The binder covers a patch of bacterial 5-hydroxyisourate hydrolase where β-strands meet their neighbouring loops, a surface that mixes hydrophobic side chains with exposed backbone and a positively charged arginine. All structures and binding outcomes here are computed, not measured.

Target sequence: MKKFFAFVLVLFFSAAISAQKKELYQLSSHILDITTGKPAPDVVIRLEQLSENNTWSLVSRKTTDANGRVGDFLPYGEIRHQGTYKLVFETAPYFKRQQRDSFYPWIEVVFAISDNQHYHVPITVSPFGYATYKGN

Starting minibinder, 67 residues: SEEERRRRALAKARRFLAEELRGRGGLKDPRRYREILPGVAAVALNSEDEEEFREESGHILEQALAQ

The predicted pose of the binder on its target:
Amino acid sequence: MKKFFAFVLVLFFSAAISAQKKELYQLSSHILDITTGKPAPDVVIRLEQLSENNTWSLVSRKTTDANGRVGDFLPYGEIRHQGTYKLVFETAPYFKRQQRDSFYPWIEVVFAISDNQHYHVPITVSPFGYATYKGN
Amino acid sequence: SEEERRRRALAKARRFLAEELRGRGGLKDPRRYREILPGVAAVALNSEDEEEFREESGHILEQALAQ
């Protein structure tokens, strides 16, 4: 009885935290290591924005959690976030910690934010290939 | 239970691969199927929604097809 209620409460609490982050932050990302099918934790992701001078300016630097996720890019507020961005996935140290060589020193994904909707921009990665998609 | 979640994830992974491979005549090497199935099952277990599952499982499959 008590263990069942505690388990159910933990599931509801986790779902509520995830939904609340989408209300507070406009951009999230996720890294899947497709050689294992598991998330890639402890990977640095930099968010940069293209300025009017065609130069990249650092907006924030974060690290993926135990589930391979960053959910707190671009806090909603008075500042609108429309523009051209890139995510820089610093994947080489991740593979090096596993004594695996990777072809990529890092991976960049450039995209545009054109409205106030939430954006999810993840990658799937192996030492010699990657892919991305626009999620929810 | 955790065992039931794992069984459902494996079943979902098998269904996904069966459907995707049906249109492609299967994998040329059946050992490749055994190599990717655990990864697709892990994606099924860890995905937050159906779109994430399909996209990321699709990436695993496309890599296997390219090899």

The binder's second helix lies against target Leu32 and Gly37, while its third runs across target His30, Ile34, Thr124 and Tyr133. Each variant is made from, and compared with, the best design so far, called the reference. Initially this is the starting design.

The first variant has aspartate in place of Glu48, a binder loop residue that rests on target Arg69 and forms a salt bridge with it. According to the structural model, the swap sharply decreases binding. No reliable bound arrangement emerges. Aspartate keeps the charge but is one methylene shorter, a loss of reach that this interface may be unable to absorb. The reference stays.

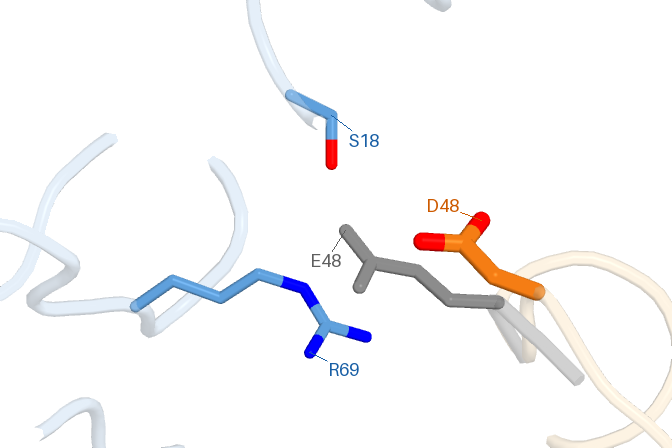
Aspartate in place of binder Glu48, overlaid on the reference pose near target Ser18 and Arg69, with the old side chain gray, the new one orange and target residues blue. Dashes in these pictures mark polar contacts in a single prediction; a bond that most other predictions lack is treated as absent in the text.

Next, leucine in place of Gly39 accompanies aspartate in place of Glu48. The binder's glycine only grazes target Thr36 and Gly37, while its glutamate pairs with target Arg69. The predicted consequence for complex formation is a large loss. The binder cannot be placed with confidence, so leucine evidently does not rescue the aspartate swap, and its own effect is unknown. Neither is kept.

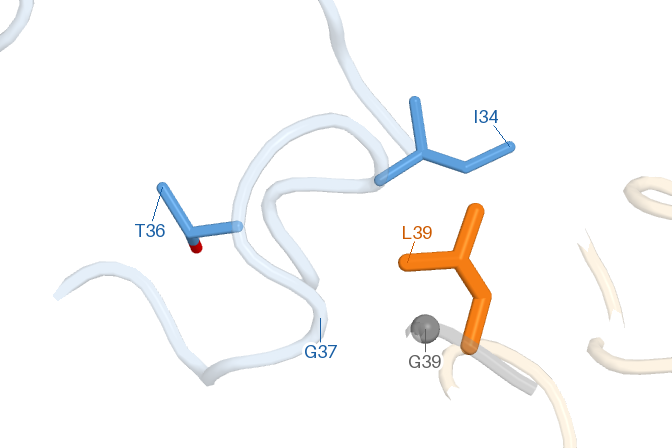
Leucine in place of binder Gly39, beside target Ile34, Thr36 and Gly37.

Tyrosine in place of Glu52 changes a residue on the binder's third helix that also forms a salt bridge with target Arg69. The tyrosine form is predicted to perform far worse than the reference and is dropped. Its position on the target is uncertain, but a bulky neutral ring cannot supply the charge pairing, which is a likely cause.

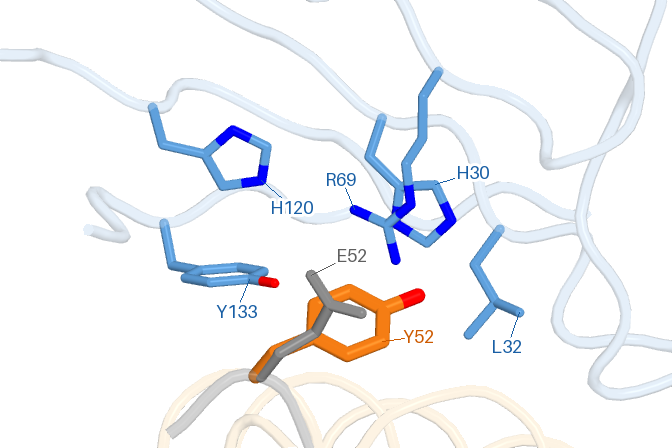
Tyrosine in place of binder Glu52, overlaid on the reference pose among target His30, Leu32, Arg69, His120 and Tyr133.

Aspartate in place of Glu56 comes with phenylalanine in place of His59. Binder Glu56 hydrogen-bonds to target His30 and Tyr133 and lies against Leu32 and Thr124. Binder His59 hydrogen-bonds to target Thr124 and touches Ala131 and Tyr133. In the model, the pair greatly decreases binding. No dependable complex results, and the shorter acid, the lost histidine hydrogen bond or both could be responsible. The reference is unchanged.

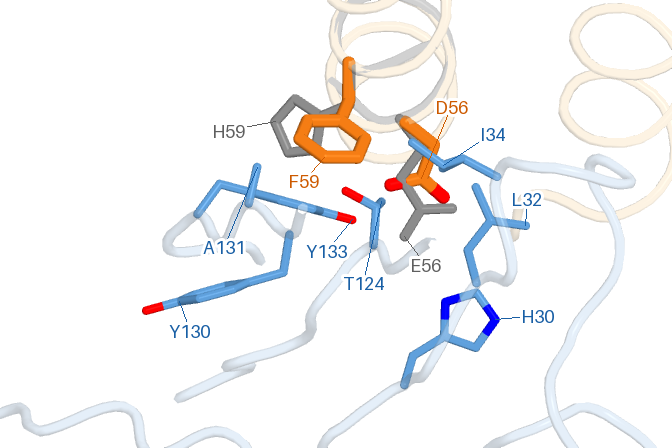
Aspartate and phenylalanine in place of binder Glu56 and His59, overlaid on the reference pose near target His30, Leu32, Thr124, Ala131 and Tyr133.

Threonine in place of Glu55 alters a binder residue that leans on target Tyr133. The computed effect on complex formation is a gain, and this variant becomes the reference. Threonine touches the same tyrosine, so the contacts do not explain the difference. Possibly a small neutral side chain suits the ring better than another acid on an already acidic helix.

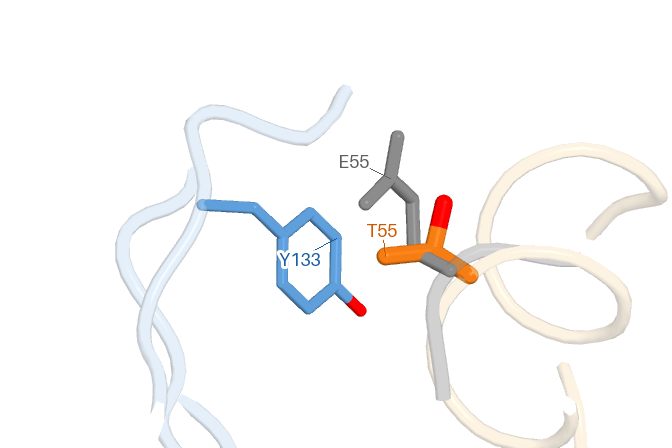
Threonine in place of binder Glu55, beside target Tyr133.

Arginine in place of Gly39 adds a long side chain where the binder's second helix hardly reaches target Thr36 and Gly37. Against the target, this form is expected to perform far better than the reference, and it is carried forward. Arginine lies along target Thr35 and Thr36 and hydrogen-bonds to the Thr35 backbone. It probably fills space that glycine leaves empty, and replacing a flexible glycine may also steady the helix.

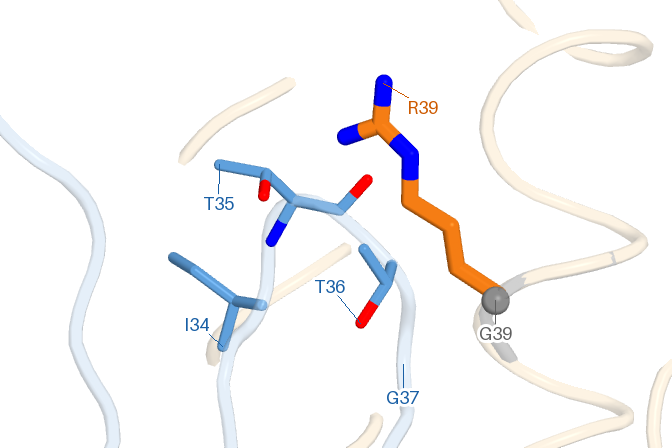
Arginine in place of binder Gly39, beside target Ile34, Thr35, Thr36 and Gly37.

The next swap is methionine in place of Asn46, a binder residue that touches target Pro39 and shares a backbone hydrogen bond with target Arg69. The model predicts that binding falls steeply, so asparagine stays. There is no trustworthy pose to inspect, but a longer, nonpolar side chain may fit poorly where the chains approach so closely.

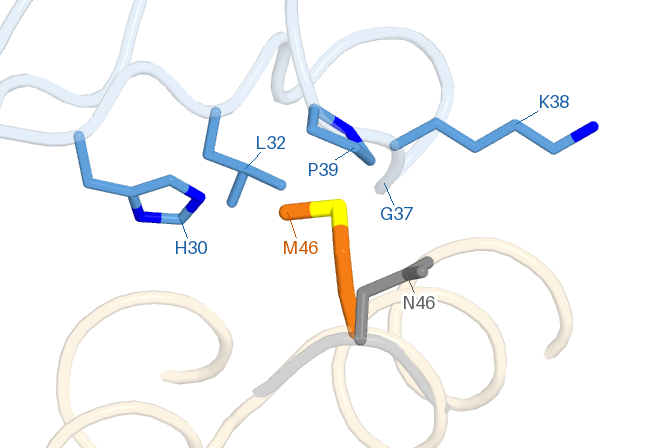
Methionine in place of binder Asn46, overlaid on the reference pose near target His30, Leu32, Gly37, Lys38 and Pro39.

Asparagine in place of Ala42 is paired with alanine in place of Gln63. Binder Ala42 sits on target Gly37, and binder Gln63 touches target Ile34 and hydrogen-bonds to target Ser126. The modelled result for complex formation is a gain, and both swaps enter the reference. The asparagine hydrogen-bonds to the backbone of target Thr36 and contacts Gly37 and Lys38, while the alanine only brushes target Ile34. A closer hold on the loop may outweigh the lost glutamine contacts, though neither swap is tested alone.

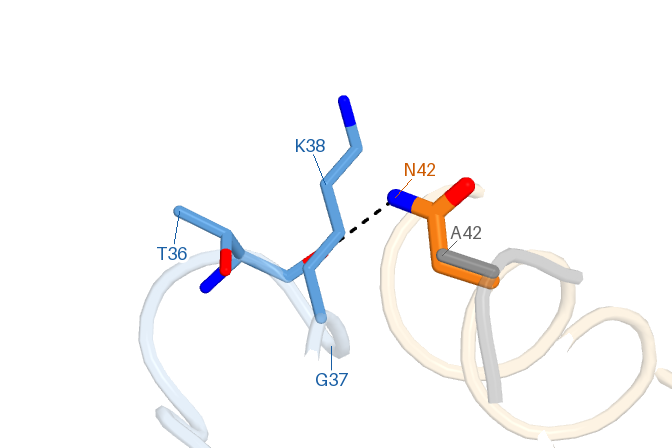
Asparagine in place of binder Ala42, beside target Thr36, Gly37 and Lys38.

Proline in place of Arg39 replaces the binder side chain that covers target Thr35 and Thr36 and hydrogen-bonds to the Thr35 backbone. The proline form is predicted to perform on a par with the reference, which keeps arginine. Proline loses the hydrogen bond but still touches both threonines. This suggests that covering them matters more than the charge or the bond.

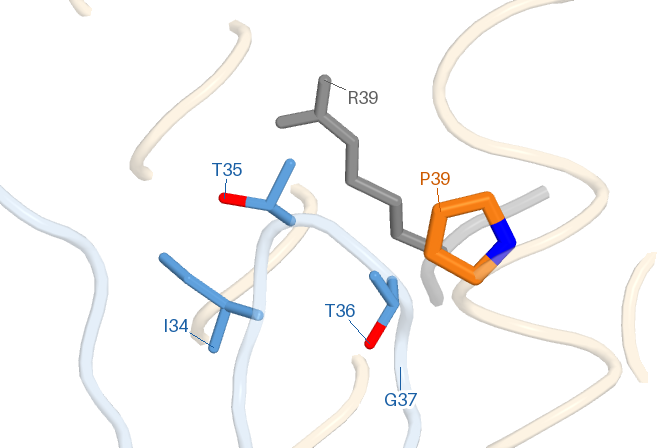
Proline in place of binder Arg39, beside target Ile34, Thr35, Thr36 and Gly37.

Another variant carries tyrosine in place of Val43 and asparagine in place of His59. Binder Val43 nestles against target Leu32 and Gly37, with a backbone-to-backbone hydrogen bond to the glycine. Binder His59 hydrogen-bonds to target Thr124 and touches Ala131 and Tyr133. According to the model, these swaps strongly decrease binding, and both are dropped. No convincing complex forms. Tyrosine may crowd the valine's site and asparagine may cover too little of the strands, but the effects cannot be separated.

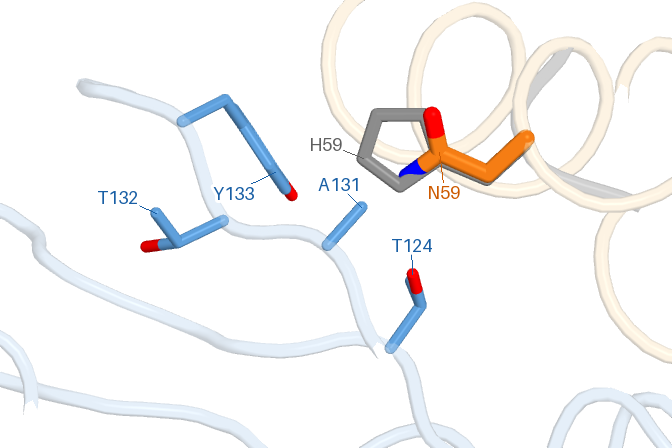
Asparagine in place of binder His59, overlaid on the reference pose near target Thr124, Ala131, Thr132 and Tyr133.

Glutamate in place of Pro38 comes with aspartate in place of Glu56. Binder Pro38 has no persistent target contact, whereas binder Glu56 hydrogen-bonds to target His30 and Tyr133 and rests on Leu32, Thr124 and Tyr133. The predicted consequence for the complex is a gain, and both are kept.

Aspartate preserves those contacts, binder Glu52 now touches target His30, and binder Glu38 finds no steady partner. The shorter acid may let the helix settle closer, or removing proline may help the binder's fold. Since aspartate is acceptable here, suspicion for the earlier paired loss shifts toward phenylalanine at binder position 59, although the background differs.

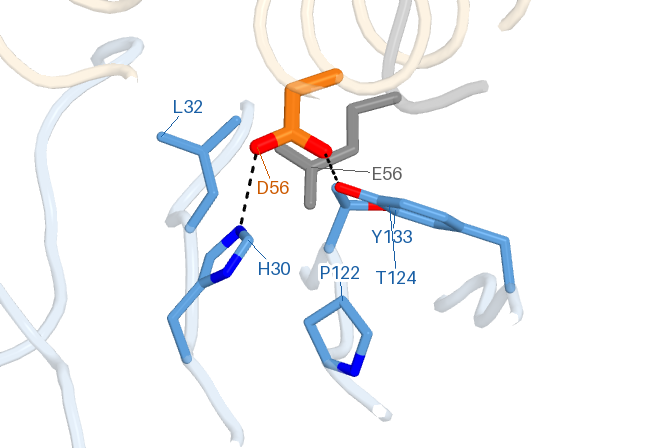
Aspartate in place of binder Glu56, among target His30, Leu32, Pro122, Thr124 and Tyr133.

Lysine in place of Arg39 keeps a positive charge where the binder meets target Thr35 and Thr36. In the model, this leaves binding essentially unaffected, and arginine stays. Lysine reproduces the packing and the backbone hydrogen bond, which probably explains the tie. Elsewhere, binder Glu52 loses its contact with target His30, and binder Asp56 loses its hydrogen bond to that histidine and its packing against target Tyr133, at no evident cost.

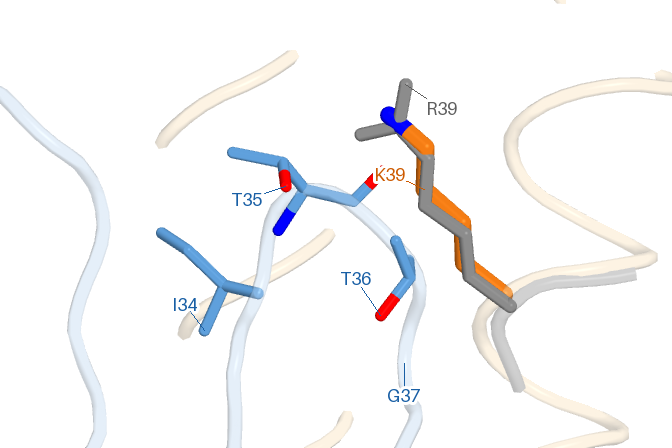
Lysine in place of binder Arg39, beside target Ile34, Thr35, Thr36 and Gly37.

Glutamate in place of Arg5 is combined with threonine in place of Asn46. Arg5, on the binder's first helix, touches target Phe7, while binder Asn46 meets target Pro39 and Arg69. The computed outcome for complex formation is a large loss, and neither is kept. The binder's placement is unresolved. A β-branched threonine may sit badly in the helix, but the charge reversal could also be responsible.

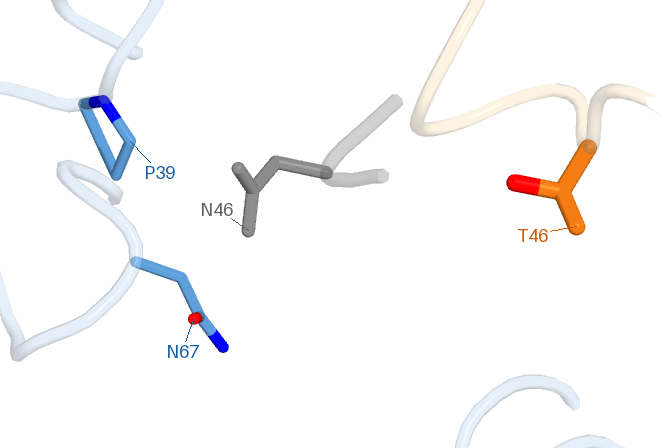
Threonine in place of binder Asn46, overlaid on the reference pose near target Pro39 and Asn67.

Aspartate in place of Glu48 is now tried in the current reference, where the binder's glutamate hydrogen-bonds to target Ser18 as well as pairing with target Arg69. This form is expected to perform about as well as the reference, which stands. Aspartate gives up the serine bond but keeps the salt bridge and packing. The same swap is very costly in the starting design, so the changes adopted since then probably give the interface enough support to tolerate it.

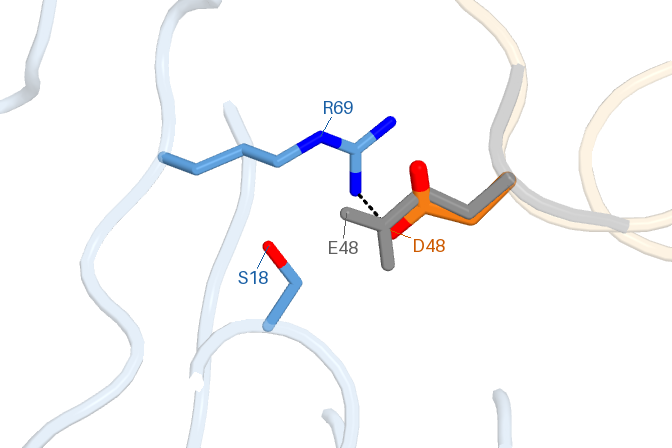
Aspartate in place of binder Glu48, beside target Ser18 and Arg69.

Valine in place of Arg39 and lysine in place of Glu48 change the binder's contacts with target Thr35 and Thr36 and with target Ser18 and Arg69, respectively. The model has this pair decreasing binding, and it is set aside. Valine touches only target Thr36. Lysine hydrogen-bonds to the backbone of target Asn136 but brings positive charge near target Lys22 and Arg69. Binder Asn46 loses its bond to that arginine, and binder Glu52 and Asp56 lose contacts with target His30. Repulsion is a plausible cause, though reduced loop coverage may contribute.

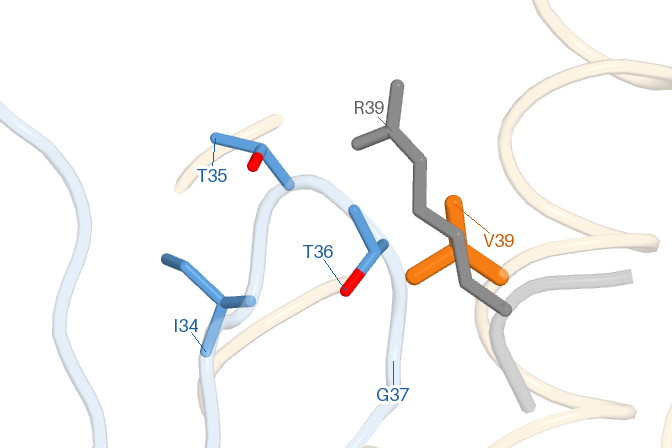
Valine in place of binder Arg39, beside target Ile34, Thr35, Thr36 and Gly37.

Phenylalanine in place of Asp56 is paired with valine in place of Ile60. The binder's aspartate hydrogen-bonds to target His30 and Tyr133, and its isoleucine rests on target Ile34. This form is predicted to perform far worse than the reference and is not kept. Phenylalanine contacts target His30, Leu32, Pro122, Thr124 and Tyr133, and valine still reaches Ile34. Nearby, binder Glu52 now hydrogen-bonds to target His30 and His120, while target Tyr133 gains binder Glu51 and loses binder His59. Added packing apparently cannot replace the acid's hydrogen bonds, although the smaller valine may share the blame.

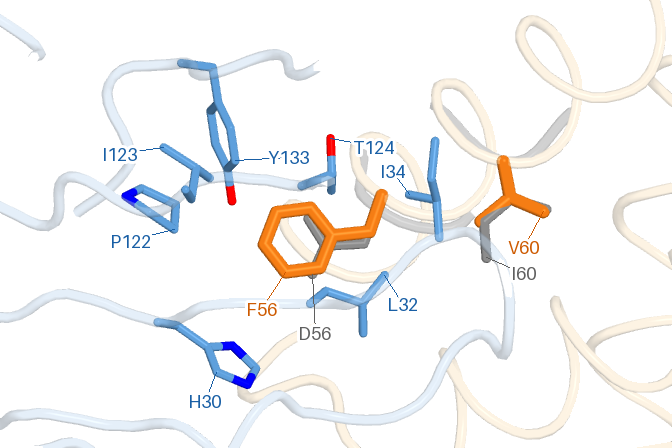
Phenylalanine and valine in place of binder Asp56 and Ile60, among target His30, Leu32, Ile34, Pro122, Thr124 and Tyr133.

The best design overall carries Glu38, Arg39, Asn42, Thr55, Asp56 and Ala63. Its interface is confidently modelled, and its predicted binding is far better than that of the start.

Final sequence: SEEERRRRALAKARRFLAEELRGRGGLKDPRRYREILERVANVALNSEDEEEFRTDSGHILEAALAQ

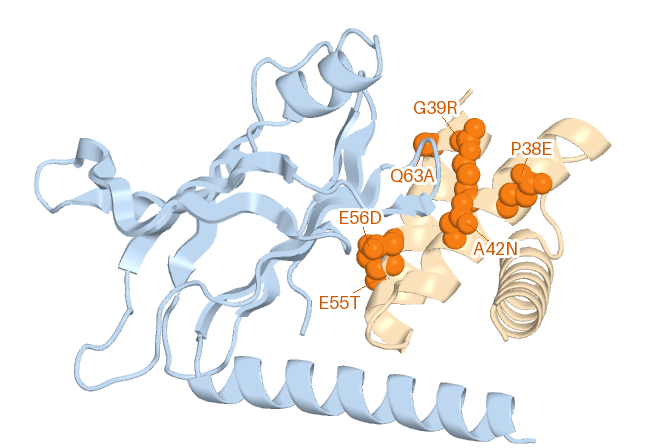
The whole final complex, with the target pale blue, the binder pale orange and side chains that differ from the start as orange spheres.

The predictions favor a binder that meets target Arg69 with acids at binder positions 48 and 52. Glutamate is the safer choice at 48, since aspartate is tolerated only in the improved background. Over the target loop from Thr35 to Lys38, they favor a side chain at binder position 39 that covers both threonines, as arginine, lysine and proline do. Compact residues complete that face: binder Asn42, Val43 and Asn46, of which only the last is tested alone.

Across the target's strands, the predictions favor threonine at binder position 55, an acid at 56 within reach of target His30 and Tyr133, and histidine at 59 against target Thr124, with binder Ile60 covering target Ile34 nearby. They argue against glycine at binder position 39, methionine at 46 and tyrosine at 52. On the weaker evidence of paired swaps, they also discourage positive charge at 48, aromatic rings at 43 or 56, and replacing the histidine at 59.